# Designing a nanobody against HypC/HupF

The target is the hydrogenase assembly chaperone HypC/HupF from Mobiluncus.

Target sequence: MCLGVPAEIVAFDEAESGRAKVSLSGVERMISTDLLMDEDVKIGDWVLVHVGFAMSKIDAAEAATTLDQIKKLGQFESELEQFKTTSAD

Starting nanobody, numbered sequentially along its chain: QVQLVESGGGLVQAGGSLRLSCAASGSDFSKLIAGWYRQAPGKQRELVAAISPRGRTLYADSVKGRFTISRDNAKNTVYLQMNSLKPGDTAVYYCNLSSISVSDQREYWGQGTQVTVSS

Backbone model:
């Protein structure tokens, strides 16, 4: 599971549209939502995050299943570290 | 078997323009996010631009207004038009195709094409 990691939208950037704060295991990052501008993305929604941007909207059940699989494969720490270090810039 | 071939790189003077192309084979190109990344020596690879299957685009702040990403699904090709180039744009540029679904997580990378912008 190297392409995208699930994260929850917890806030939107008031100063700049197309940016949102997402959270995974208490780690928060700002990401771009520009690719999902024609989606109805809101606080509490889950997205797949790759290299500082949201790739797609996913439901909470898919997010939970995916995170559980990442943990069972022993990849969670690696994915979380990539999540911490990924930047839109 | 998916292959991505970048072309259009080279040496250009500051203020000049280049158009990068990335031709894909063996993929469902029209269903994938296409993008361009770049990496300068000693730096991390960074996103430059991406374009969704629906045509929505994303640009790094450093290239907004200068670069334009586009796609031609009939030719399985993604383009990056780079205008007003600066020496800071010097890097190897990589084409990327990525899935948009948690159930179908596929990612493909090209080999890269060098862009060098002289002052």

All complexes here are computer models, and every binding outcome is a prediction drawn from them.

## The CDR2 and CDR3 loops

What does R54T/L58R/S98T do to the starting nanobody, our first template? Predicted binding is weaker, and the candidate has no reliable placement on the target. In the template, binder R54 forms salt bridges with target D38 and E39, binder L58 rests against target D34, L35 and F53, and binder S98 touches target L3. Giving up the salt bridges or placing a charge beside hydrophobic residues could each be costly, but the effects cannot be separated.

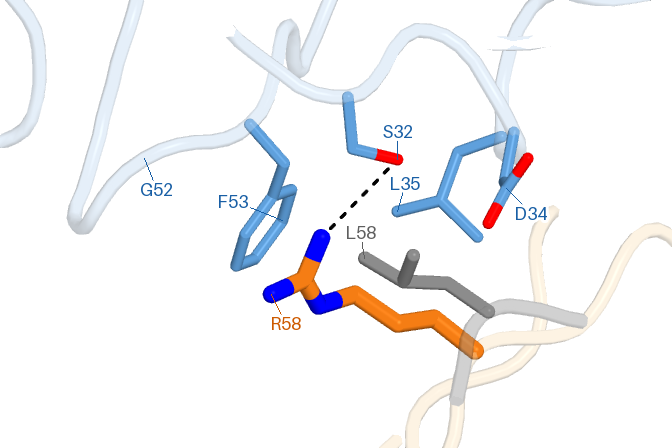
L58R is shown near target D34, L35 and F53, with the old side chain gray, the new one orange and target residues blue. Dashes in these pictures mark polar contacts in a single prediction; only those that persist from model to model count as bonds in the text.

How does L58Q/S99N/S101K compare with the same template? Predicted affinity falls, again without a dependable binding position. Binder S99 and S101 in CDR3 only graze the target, whereas L58 in CDR2 lies against it. Polar glutamine may suit target L35 and F53 poorly, although the other mutations could contribute.

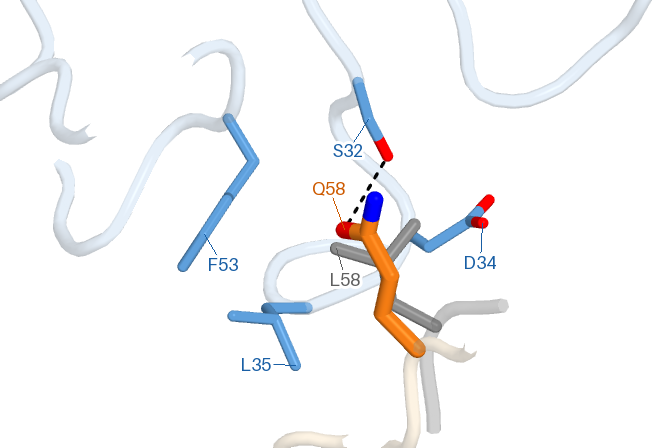
L58Q is shown with target D34, L35 and F53.

What happens with I100W, in CDR3? Computed binding goes up sharply, and this candidate becomes the template. Isoleucine 100 offered a backbone hydrogen bond to target S56. Tryptophan keeps it and adds packing against target L3, H50 and M55, suggesting that its broad ring covers surface that isoleucine left unused. Elsewhere, binder L47 reaches target V51 and binder S52 reaches target L35, while binder L58 loses target D34 and binder V102 loses target L48.

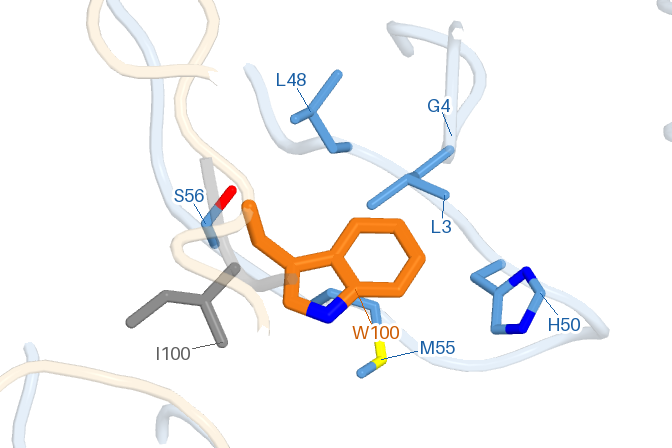
I100W is shown among target L3, L48, H50, M55 and S56.

## The acidic patch and position 98

What follows from R54L/R56N in CDR2? Predicted binding is much weaker, with no credible complex. Both binder arginines lie against target D38, with R54 forming salt bridges to D38 and E39, and R56 also contacting target L35 and M37. Removing both positive charges probably leaves this acidic patch poorly matched.

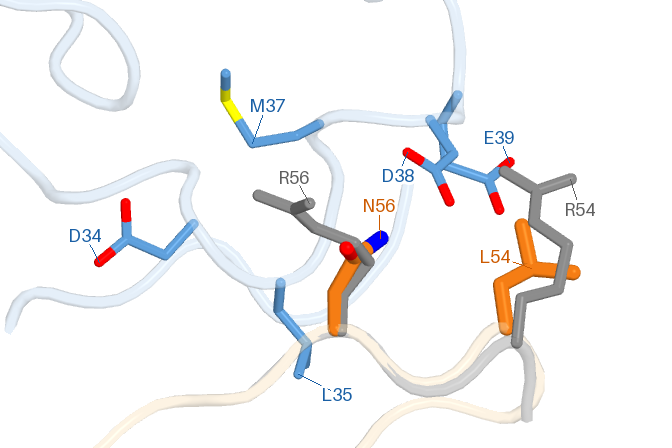
R54L/R56N is overlaid on the template's pose near target L35, M37, D38 and E39.

How does S98R fare on its own? It is expected to reduce affinity greatly, and the model cannot place the binder with confidence. Binder S98, in CDR3, has no consistent target contact in this template, so no lost interaction explains the result. A long, charged side chain may simply not fit there.

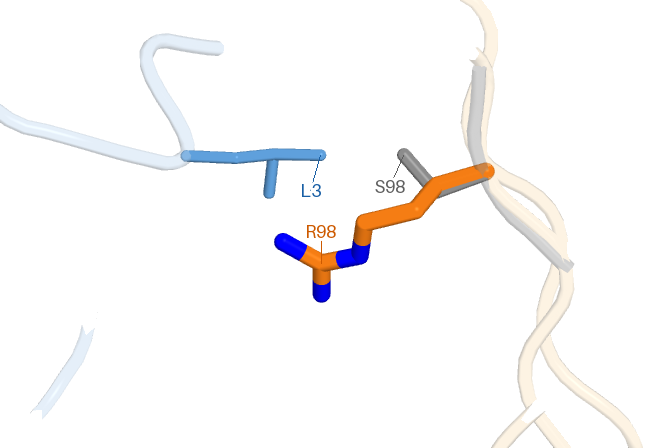
S98R is overlaid on the template's pose beside target L3.

What is the effect of T57V in CDR2? Predicted affinity is essentially unchanged, and the template stays. Threonine and valine have similar shapes, and both only brush target D34 and L35, so the hydroxyl seems dispensable. The salt bridge from binder R54 to target E39 also disappears, at no evident cost.

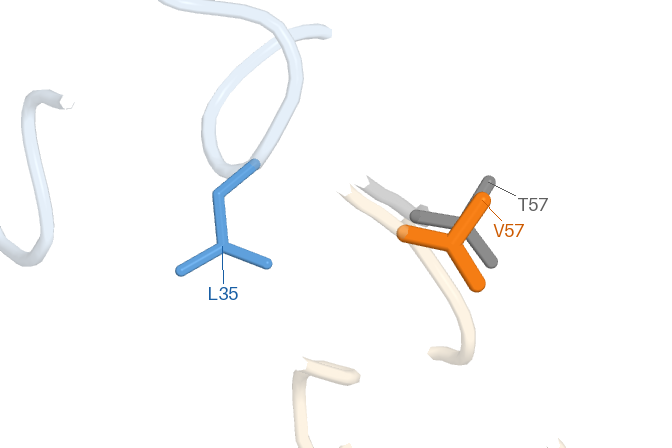
T57V is shown beside target L35.

Where does R54K/S98T leave the design? Computed binding goes down steeply, and no trustworthy arrangement emerges. Lysine keeps the positive charge that faces target D38 and E39, though with a different reach and hydrogen-bonding geometry. Threonine adds a branch at binder position 98. This candidate alone cannot tell us which matters.

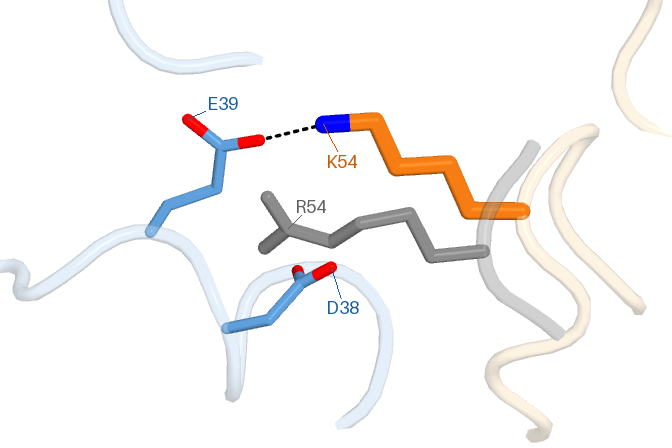
R54K is shown with target D38 and E39.

## The hydrophobic face

What comes of L58N/W100I? Predicted affinity falls a long way, and the nanobody binds in a different orientation in the model. Binder L58 had covered target L35, F53 and M55; asparagine instead hydrogen-bonds to the backbone of target V51, G52 and A88. Binder I100 now contacts target L35, leaving behind tryptophan's packing and the backbone bond to target S56. The new hydrogen bonds apparently do not make up for the original fit.

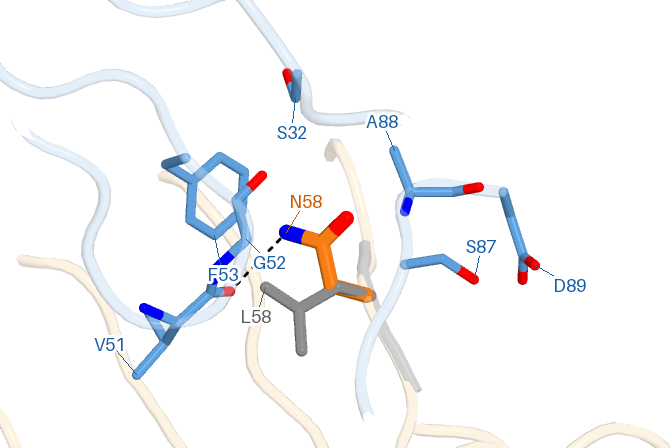
L58N is shown near target V51, G52, F53, S87 and A88, with the old binder overlaid on the new pose.

How does I33D/T57K/V102N, spanning all three CDRs, perform? It is expected to hurt binding badly, and its placement is uncertain. In the template, binder I33 sits against target L35 and M55, binder V102 meets target I58 and E62, and binder T57 is peripheral. Burying aspartate against leucine and methionine would be unfavorable, and asparagine offers less nonpolar surface than valine, but no single cause is isolated.

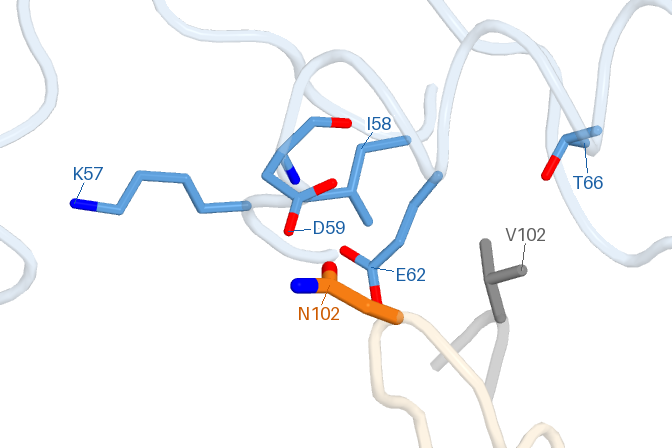
V102N is overlaid on the template's pose near target I58, E62 and T66.

What does S52Y/R56N/W100Q bring? Predicted binding is far weaker, with no convincing docked structure. Tyrosine adds bulk where binder S52 already touches target L35, asparagine removes the long cationic side chain beside target M37 and D38, and glutamine replaces the ring lying on target L3, H50 and M55. Any of these could disturb the fit.

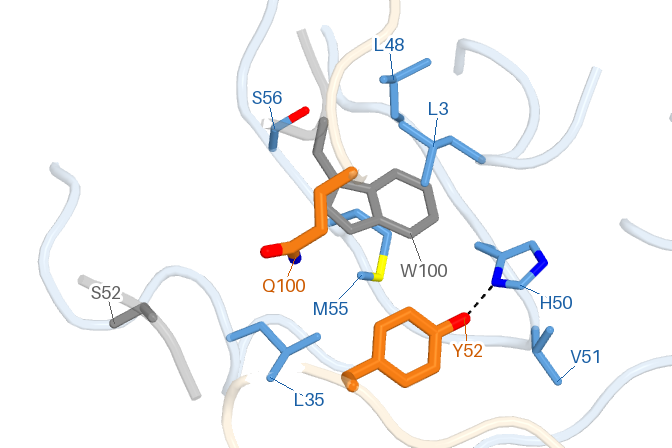
S52Y and W100Q are shown with target L3, L35, H50, M55 and S56.

What about S52M/S98Y? Computed binding drops heavily, and again the complex is not reliably modeled. Both mutations enlarge a binder serine, one against target L35 and the other without a regular partner. Crowding is a plausible explanation, consistent with S98R, though either site could be responsible.

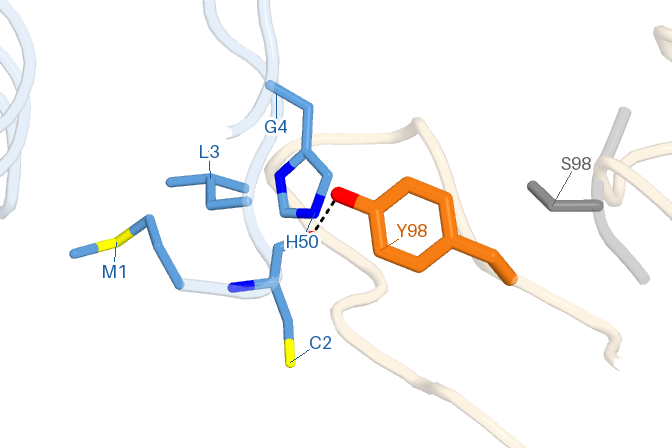
S98Y is shown near target M1, C2, L3, G4 and H50.

## CDR3 and the flanks of CDR2

What does the single mutation S101A do? Predicted affinity falls markedly. Serine only skims target L48, and alanine only skims target S56, so the contacts do not account for the loss. The hydroxyl might support the shape of CDR3, but that is conjecture.

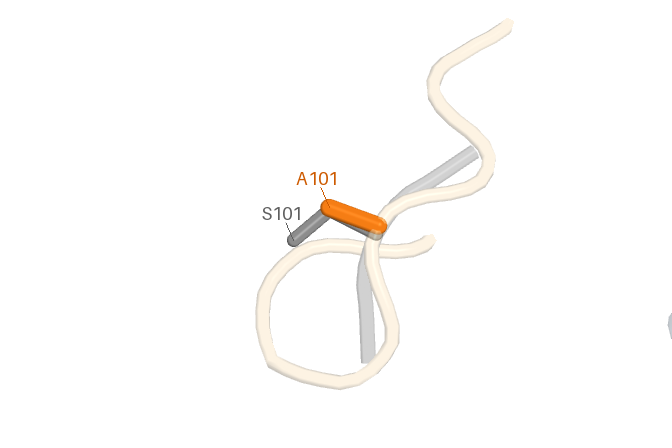
S101A is shown with no target residue close enough to draw.

How does W100T compare with the template? Predicted binding is weaker. Threonine retains the backbone hydrogen bond to target S56 but gives up the packing on target L3, H50 and M55. The nanobody shifts, with binder L58 gaining target D34, binder V102 gaining target L48 and T66, and binder L47 losing target V51. Since isoleucine, threonine and tryptophan can all make the backbone bond, tryptophan's advantage probably lies in its ring.

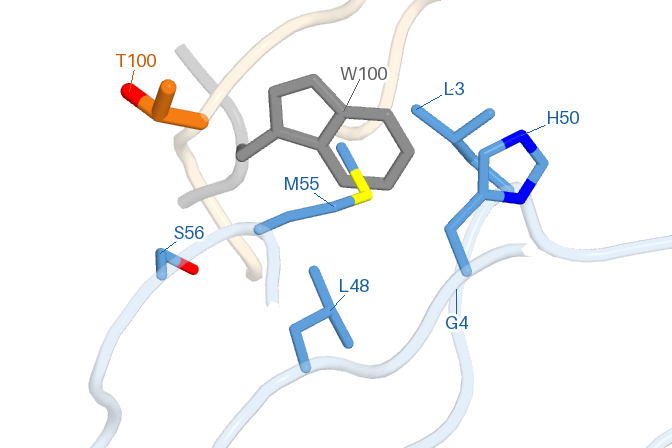
W100T is shown among target L3, L48, H50, M55 and S56.

What results from A50F/R54N in CDR2? The pair is expected to reduce affinity. Phenylalanine packs against target M55, which binder A50 hardly reached, but asparagine gives up the salt bridges to target D38 and E39 and only grazes D38. Binder V102 also loses target I58. The missing charge may outweigh the added packing, or the phenylalanine may itself be awkward.

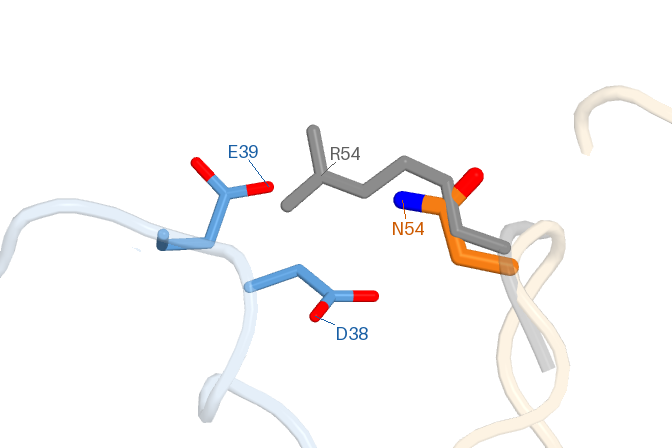
R54N is shown with target D38 and E39.

What is the outcome of R54K/L58I/S98G? Predicted affinity rises, and the template takes on all three mutations. Binder K54 still lies against target D38 and keeps a salt bridge to E39. Binder I58 stays on target L35 and F53, exchanging M55 for D34. Binder G98, like serine, has no consistent contact, and binder W100 loses target L3.

No one mutation can claim the gain. Lysine is evidently acceptable in this setting, however, which casts suspicion on threonine in the earlier R54K/S98T candidate and fits a preference for a small residue at 98.

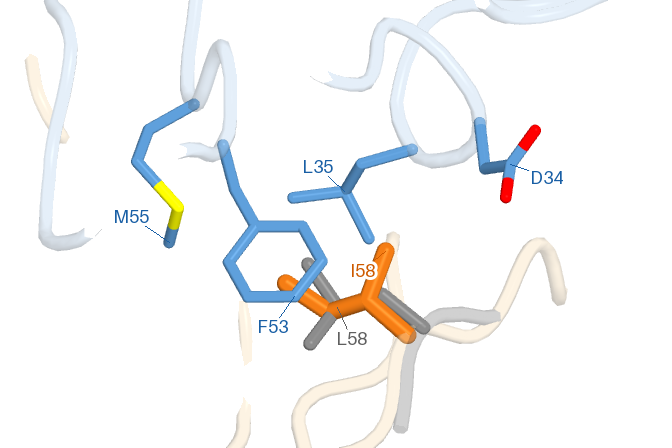
L58I is shown with target D34, L35, F53 and M55.

What does V102P/Q105R do in CDR3? Computed binding goes up, and both mutations are kept. In the template, binder V102 contacts target E62; proline adds target L48 and I58 and may also stiffen the loop. Binder Q105 hardly reaches target Q69, whereas the longer arginine hydrogen-bonds to it and lies against target L3. Both plausibly help, though neither is tried alone.

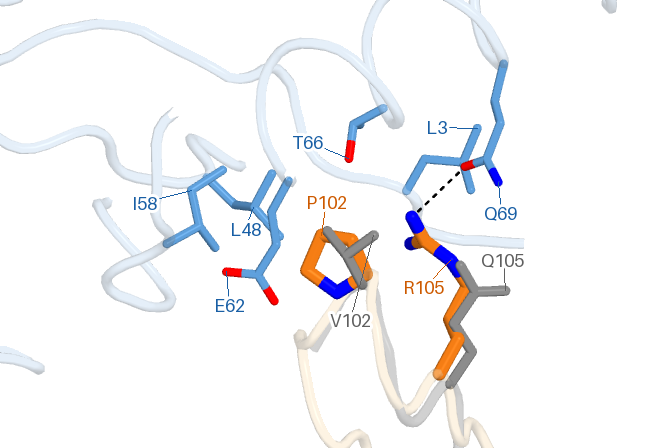
V102P/Q105R is shown with target L3, L48, I58, E62 and Q69.

## The assembled interface

The best design carries R54K/L58I/S98G/W100/P102/R105 in place of the starting residues, the latter three arising from I100W, V102P and Q105R. Its predicted binding is much stronger than that of the starting nanobody, and its interface is modeled with confidence.

Final sequence: QVQLVESGGGLVQAGGSLRLSCAASGSDFSKLIAGWYRQAPGKQRELVAAISPKGRTIYADSVKGRFTISRDNAKNTVYLQMNSLKPGDTAVYYCNLGSWSPSDRREYWGQGTQVTVSS

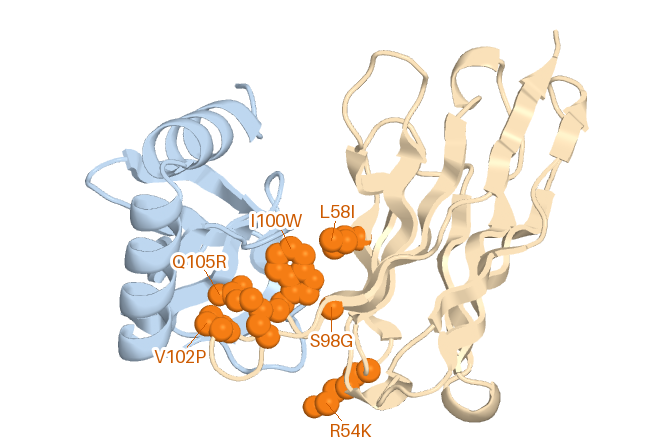
The whole final complex shows the target in pale blue, the binder in pale orange and the side chains that differ from the start as orange spheres.

Above all, the predictions favor a large aromatic side chain at binder position 100. In the final model, tryptophan covers target C2, L48, H50 and M55 while its backbone bonds to target S56. Nonpolar residues suit the surrounding surface: binder I33, L47 and I58 together cover target L35, V51, F53 and M55, and binder P102 meets target L48, I58 and E62.

At the acidic patch, the predictions favor positive charge at binder positions 54 and 56. Both contact target D38 in the final model, where R56 supplies the salt bridge. Hydrogen bonds complete the interface, from binder Y37 to target H50, S103 to target E62, R105 to target Q69 and E107 to the backbone of target C2.

The models favor keeping binder position 98 small and retaining serine at 101, while 57 accepts valine as readily as threonine. They disfavor shrinking W100 and, on the less certain evidence of combined mutations, adding bulk at 52, removing the CDR2 positive charges, or putting polar or charged side chains at 33, 58 and 102.